# Reading the interface between a minibinder and retinoic acid receptor responder protein 2

Let's begin on the surface of the target, retinoic acid receptor responder protein 2 from Osteoglossocephalai. The binder covered a short strand, the helical stretch following it, and neighbouring loops rich in polar and charged side chains.

Here is the target: MAAVLLWLFSLGALLYSSGAQKNYDDLPETYRKGVDLALKMVNSLSSVQHHFLFYKSVEKSATEPGFDVSYILHHFLLRATRCQKGTVETAGCQFRDDRPPIDCTVCYKTHRGEIEPEPKPYVHCIQKPALTVEMITERKQQCKKVHYNTGETIILGVSTG

And here is the starting minibinder, 72 residues long: QELSEKEQLEALQAMMRELMRYIYENASSEELKKEQEEEADEFFDRLYDSDAPLSEKQAQYEAFMQKIKAQQ

Modelled complex:
Amino acid sequence: MAAVLLWLFSLGALLYSSGAQKNYDDLPETYRKGVDLALKMVNSLSSVQHHFLFYKSVEKSATEPGFDVSYILHHFLLRATRCQKGTVETAGCQFRDDRPPIDCTVCYKTHRGEIEPEPKPYVHCIQKPALTVEMITERKQQCKKVHYNTGETIILGVSTG
Amino acid sequence: QELSEKEQLEALQAMMRELMRYIYENASSEELKKEQEEEADEFFDRLYDSDAPLSEKQAQYEAFMQKIKAQQ
Repeated sequence: MAAVLLWLFSLGALLYSSGAQKNYDDLPETYRKGVDLALKMVNSLSSVQHHFLFYKSVEKSATEPGFDVSYILHHFLLRATRCQKGTVETAGCQFRDDRPPIDCTVCYKTHRGEIEPEPKPYVHCIQKPALTVEMITERKQQCKKVHYNTGETIILGVSTG
Repeated sequence: QELSEKEQLEALQAMMRELMRYIYENASSEELKKEQEEEADEFFDRLYDSDAPLSEKQAQYEAFMQKIKAQQ
């Protein structure tokens, strides 16, 4: 009885947590900033009727060459909520089960935790069922370009060696 | 009779995969491909939000596919 109640209480607490906000808050800050770029893009589309929130990460990767610089790759999912677009207080929004998630990949450079405008951040989001192998390949190539803007040092190193 | 919500979602997802495959196989330029990818994403976003029965959504999809084909 007590073990069953504790298990149900734990499940209830998970269902009670304000949808996606906990998963978002648990992200390191530099990853949250990239998620914000995707959320801004998706939630600004005129065709979107319901508010989207961060659901979960699929892959996180960081390269830290020094000097407070990080190159971030973040692959994650967004999901539509039951809140109407334009809702101010989104923390309590419930996820919809009747929509596929949005699959996003973002790549960007940060300096001291702030996203650099150069190289331009790469952001690609699409409804997950529409994601093709060709799109996945293109994402990898675009993320390399974001990181290769600092690969000029590598090119110089090759020419001296 | 009446398909479950899950089965209706799966049908819409299959249409989306079909359309995206067509766009990627047939678009005449990279610019057109990107434009059609965005149009398709917006179309399905609206289709998912629609209260129409699946048969009407199928008809809307077929019309949208004809539009995409005509743009090639």

The binder's first helix lay mainly against target residues P129 to M135, while its second reached from the target's Q127 to the loops around S47 and R99. Each variant was made from the best design so far, which I'll call the template, and every change was in the binder. All the structures and outcomes were computed, and none was tested in the laboratory.

## 1. D45E

Computed against the template, D45E was negative for binding. Binder D45, in helix 2, had touched target V48 and formed a salt bridge with R99; the variant had no reliable placement. Glutamate kept the charge, so its extra length was the likely problem.

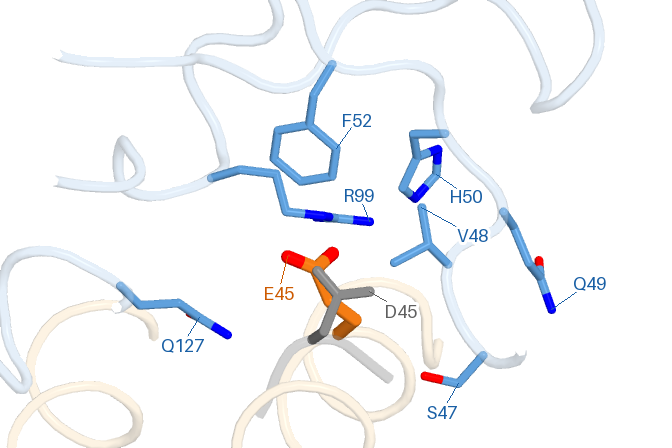
D45E, with the old side chain gray, the new one orange, and target residues including V48 and R99 blue. In every panel, a dashed line is a polar contact in that particular model; the description keeps to bonds found in a majority of the models.

## 2. R46N

R46N appeared to impair predicted binding severely. The helix 2 arginine had rested against target S47, and with the shorter, neutral asparagine the binder's position became uncertain. That modest contact hardly explained so large a loss.

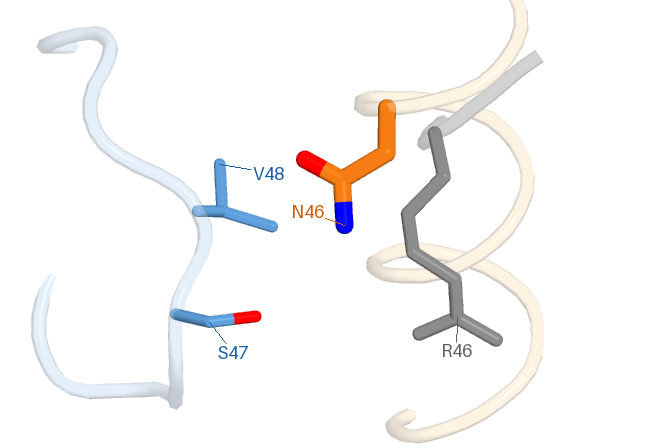
R46N beside target S47 and V48.

## 3. D49H

The D49H variant looked like a far worse predicted binder than the template. In helix 2, binder D49 had hydrogen-bonded to target H50 and formed salt bridges with R96 and R99. Histidine gave no dependable complex, plausibly because those arginines lost their negative partner.

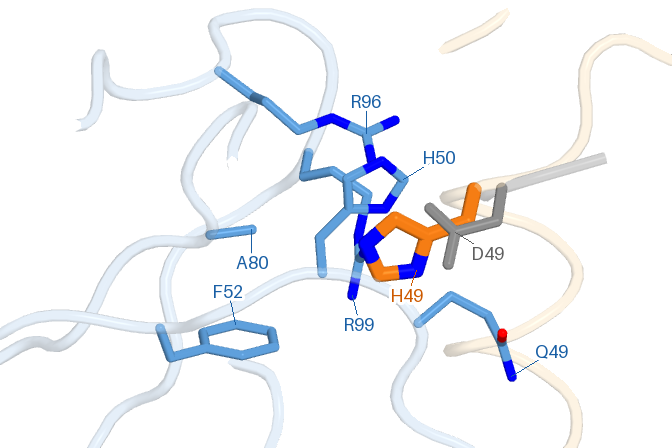
D49H laid onto the template's pose, near target H50, R96 and R99.

## 4. D49N

Relative to the template, D49N greatly weakened the modelled association, leaving no convincing arrangement. Notice that asparagine kept roughly aspartate's shape and could still hydrogen-bond. That pointed to charge as what target R96 and R99 required.

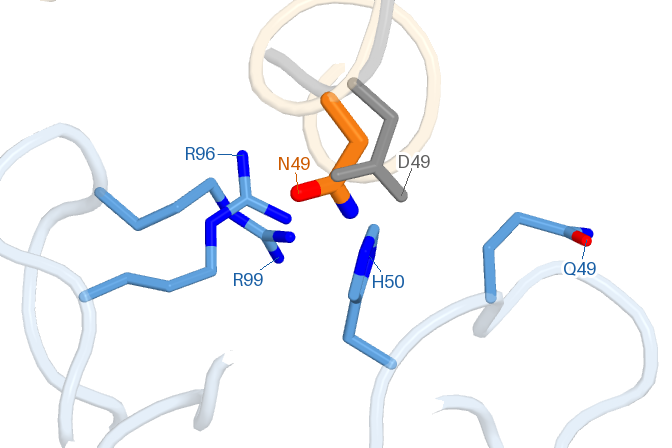
D49N laid onto the template's pose, with target Q49, H50, R96 and R99.

## 5. R46V

The computed effect of R46V on the template's binding was strongly negative. Valine replaced the long, charged side chain beside target S47 with a small hydrophobic one, and no clear binding mode emerged.

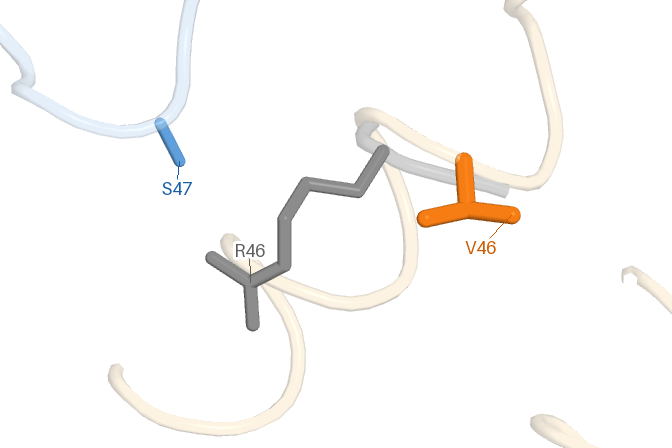
R46V overlaid on the template's pose beside target S47.

## 6. R17V

R17V appeared to impair modelled binding. Binder R17, in helix 1, had leaned on target P129, whereas the variant could not be placed with confidence. Perhaps valine lacked the reach to cover the proline ring.

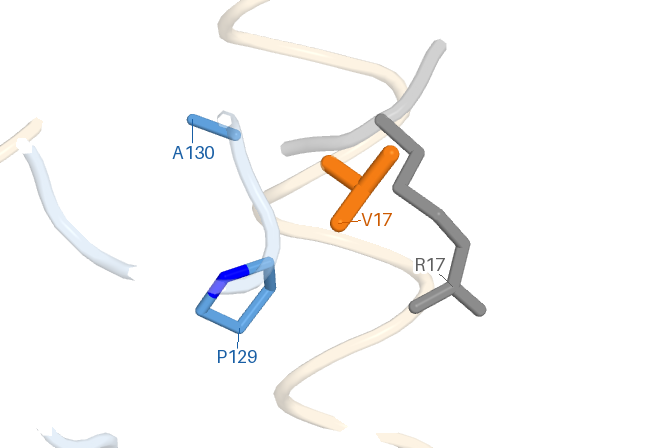
R17V near target P129 and A130.

## 7. D49Y

In the prediction, D49Y looked like a worse binder than the template, and its position was unresolved. A bulky, neutral tyrosine presumably could not replace aspartate's salt bridges to target R96 and R99.

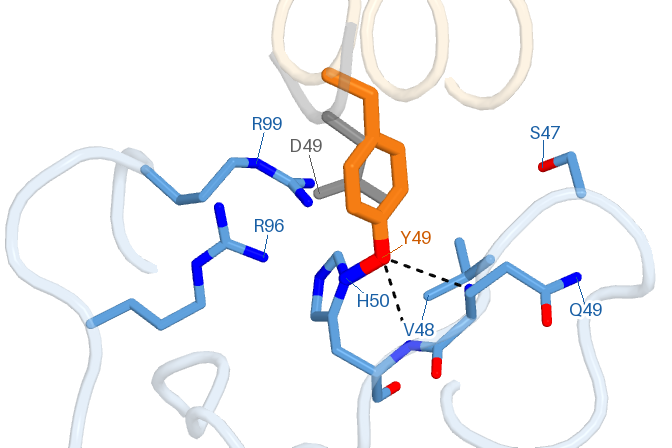
D49Y among target residues including H50, R96 and R99.

## 8. Y48I

Relative to the template, Y48I sharply weakened the predicted association. The helix 2 tyrosine had nestled against target R99, P100 and Q127. Isoleucine yielded no trustworthy complex, suggesting that this patch suited a broad ring better than a short branch.

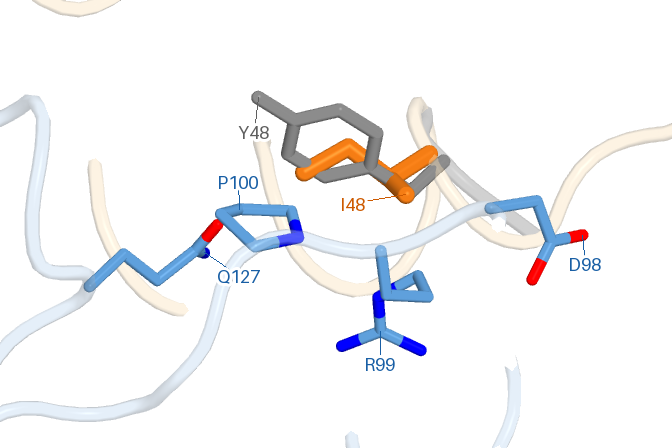
Y48I laid onto the template's pose, near target R99, P100 and Q127.

## 9. M20I

Computed against the template, M20I was strongly negative for binding. Binder M20, in helix 1, had contacted target I126, A130 and M135; the variant found no assured position. Both side chains were hydrophobic, so methionine's flexible, unbranched shape may have mattered.

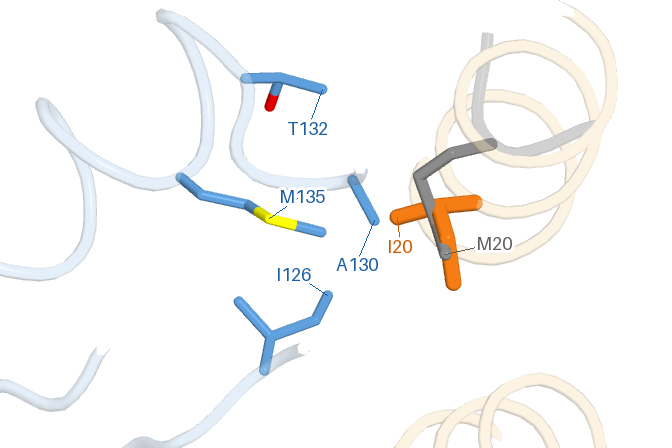
M20I with target I126, A130, T132 and M135.

## 10. F44Y+R46Y

F44Y+R46Y appeared to impair predicted binding greatly. In helix 2, binder F44 had only grazed target Q127, while binder R46 met target S47. With both tyrosines the complex was poorly defined. Earlier losses made position 46 a suspect, but neither change was isolated.

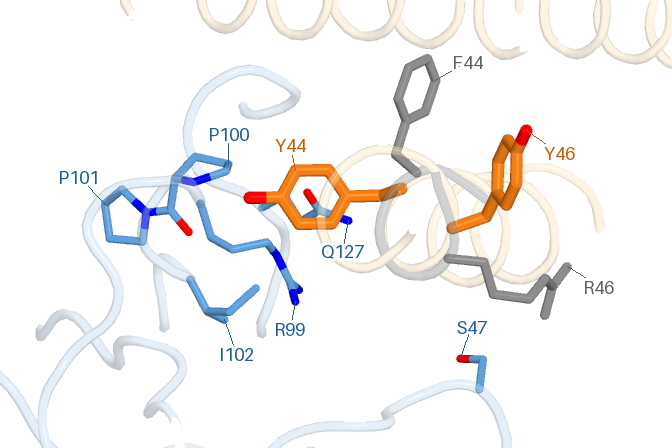
F44Y+R46Y overlaid on the template's pose, near target S47, P100 and Q127.

## 11. Y24V

The Y24V variant looked like a better predicted binder and became the template. In helix 1, tyrosine had touched target E134 and M135; valine touched T132 and E134. Elsewhere, binder M20 lost target M135, and binder E37 lost both its hydrogen bond to target H124 and its contact with I126. The smaller side chain may have sat more comfortably, though the contacts alone did not explain the gain.

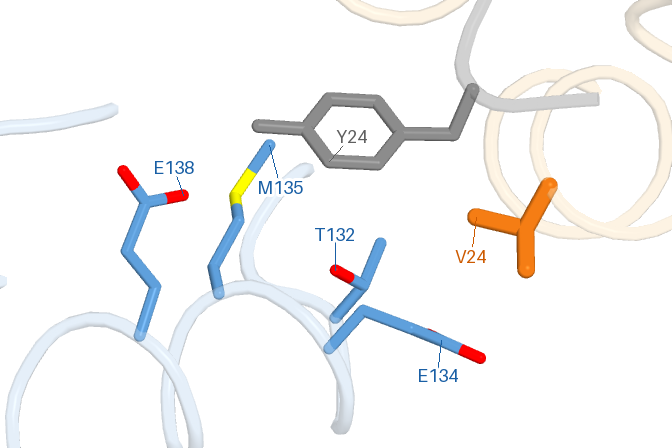
Y24V with target T132, E134, M135 and E138.

## 12. K34R+D41Q

Relative to the template, K34R+D41Q strengthened the modelled association, and both helix 2 changes were carried forward. Binder K34 had brushed target E138, while R34 made no consistent contact. At binder position 41, glutamine kept the backbone hydrogen bond to target Q127, gave up aspartate's other bonds there, and packed against target I126. Binder D45 also gained hydrogen bonds to target S47 and Q127. That rearrangement may have helped, but I can't credit either change alone.

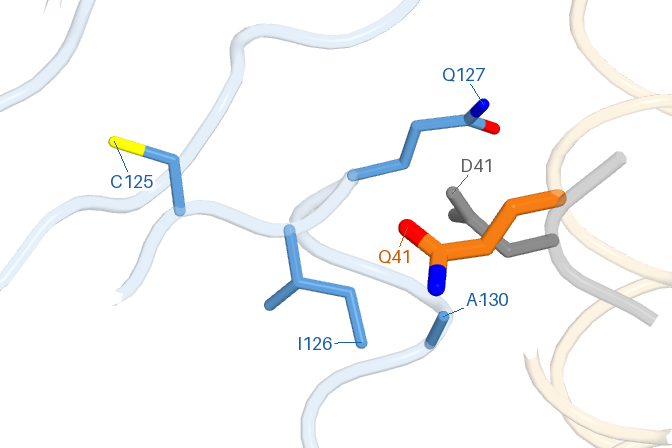
D41Q beside target C125, I126, Q127 and A130.

## 13. R46L

Computed against the new template, R46L was strongly negative for binding and gave no reliable placement. Here was a puzzle: binder R46 no longer had a steady target contact to lose. Leucine suits helices well, so arginine's charge may have mattered indirectly.

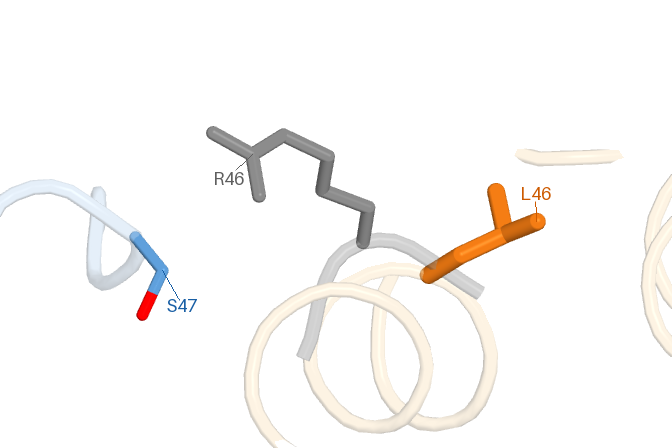
R46L laid onto the template's pose beside target S47.

## 14. M20H

M20H appeared to impair computed binding severely. Methionine and histidine both touched target A130, so the contacts offered little explanation. Like isoleucine earlier, the rigid ring may have fitted less well than a flexible chain.

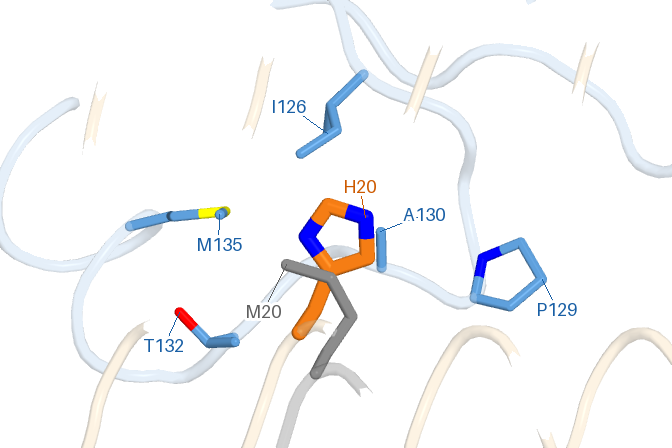
M20H near target I126, A130 and M135.

## 15. M16Q

M16Q looked like neither a better nor a worse predicted binder, so the template stayed. In helix 1, glutamine kept methionine's packing against target P129 and A130 and replaced its packing against Q127 with a hydrogen bond. Binder E42 lost touch with target S47. The exchanges seemed roughly to cancel.

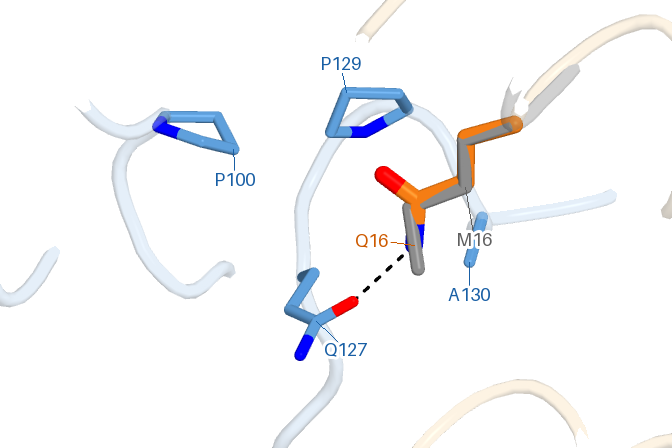
M16Q with target P100, Q127, P129 and A130.

## 16. R17K+F44W

Relative to the template, R17K+F44W weakened the predicted association. Lysine still lay against target P129, and tryptophan, like phenylalanine, only skimmed target Q127. These contacts revealed neither the cause nor which change was responsible.

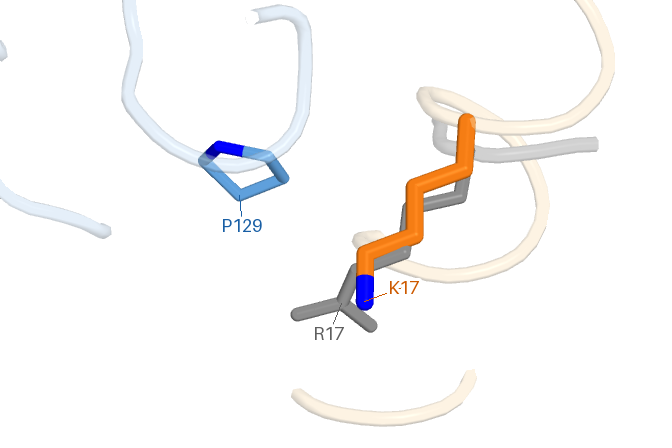
R17K beside target P129.

## 17. D49L

The computed effect of D49L on the template's binding was strongly negative, with no well-defined complex. Leucine could not form aspartate's salt bridges to target R96 and R99. As with histidine, asparagine and tyrosine, the missing negative charge was the likely cause.

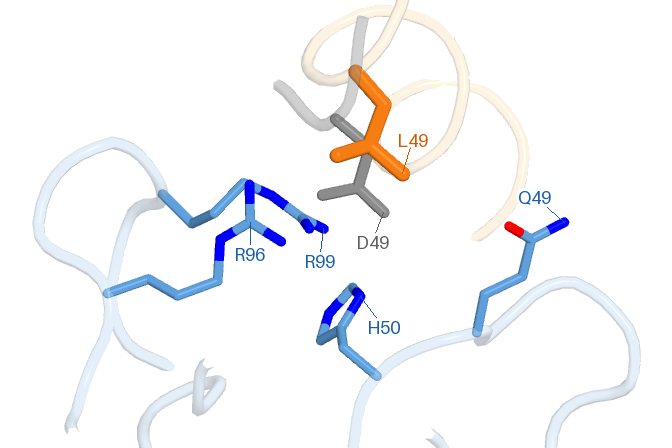
D49L overlaid on the template's pose, near target H50, R96 and R99.

## 18. Q13E

Q13E appeared to improve predicted binding and joined the template. In helix 1, glutamine had touched target P100 and P129; glutamate kept only P129. No new salt bridge accounted for the gain, although longer-range electrostatics might have contributed.

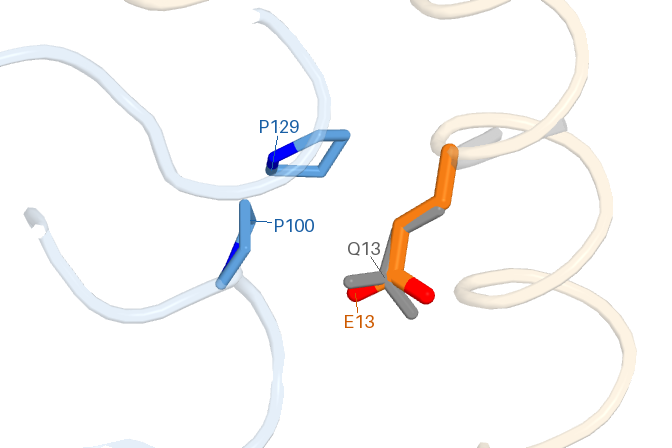
Q13E with target P100 and P129.

## 19. Q41F

The Q41F variant looked like a worse predicted binder than the template. Phenylalanine kept the contacts with target I126 and Q127 and reached target V42, L45, F52 and I102, but lost glutamine's side-chain hydrogen bond to the backbone of Q127.

Binder M20 and V24 gained contacts with target I126 and E134, respectively. However, binder L9 lost target D98 and R99, binder R17 lost target P129, and binder E30 approached the like-charged target E138. Accommodating the ring may have shifted the binder, costing more than the extra hydrophobic packing returned.

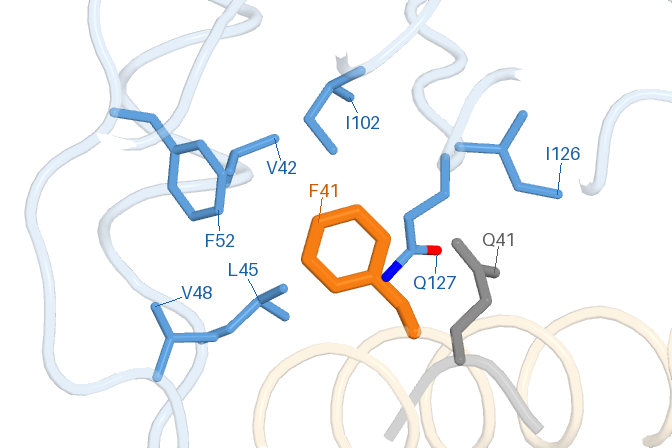
Q41F among target residues including V42, L45, F52, I102 and I126.

## The final design

The best design carried Q13E+Y24V+K34R+D41Q. It was predicted to bind far better than the starting design, with a confidently modelled interface.

Here is its sequence: QELSEKEQLEALEAMMRELMRYIVENASSEELKREQEEEAQEFFDRLYDSDAPLSEKQAQYEAFMQKIKAQQ

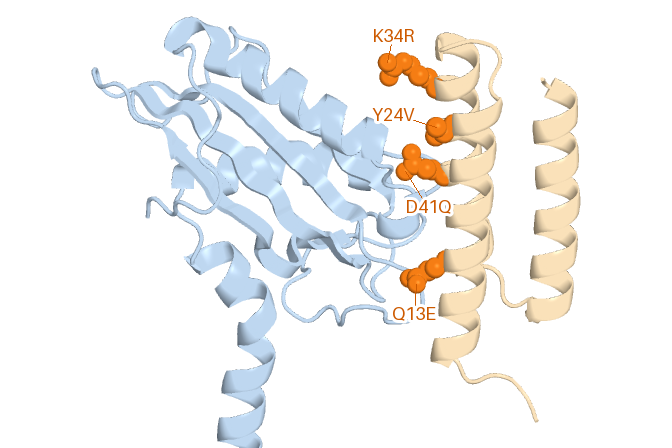
The whole final complex, with the target pale blue, the binder pale orange, and side chains that differ from the start as orange spheres.

## What this target wants

So what should you take away? At the target's loops, the predictions favored short acidic side chains at binder positions 45 and 49, which finally paired with target R99 and R96, respectively. Between them, they favored tyrosine at binder position 48, covering target R99 and P100 and hydrogen-bonding to Q127.

Along the strand, they favored binder Q41, which packed against target I126 and hydrogen-bonded to Q127. It arrived together with binder R34, which formed a salt bridge with target E138 in the final complex, alongside one between binder K33 and target E134.

In the binder's first helix, they favored glutamate at 13, arginine at 17, flexible methionine at 20 and compact valine at 24, while position 16 accepted methionine or glutamine.

The predictions argued against neutralizing binder position 49, lengthening 45, removing the ring at 48, or trading the hydrogen bonding at 41 for aromatic bulk. They also argued against replacing binder R46, a reminder that a residue can matter even without a steady contact with the target.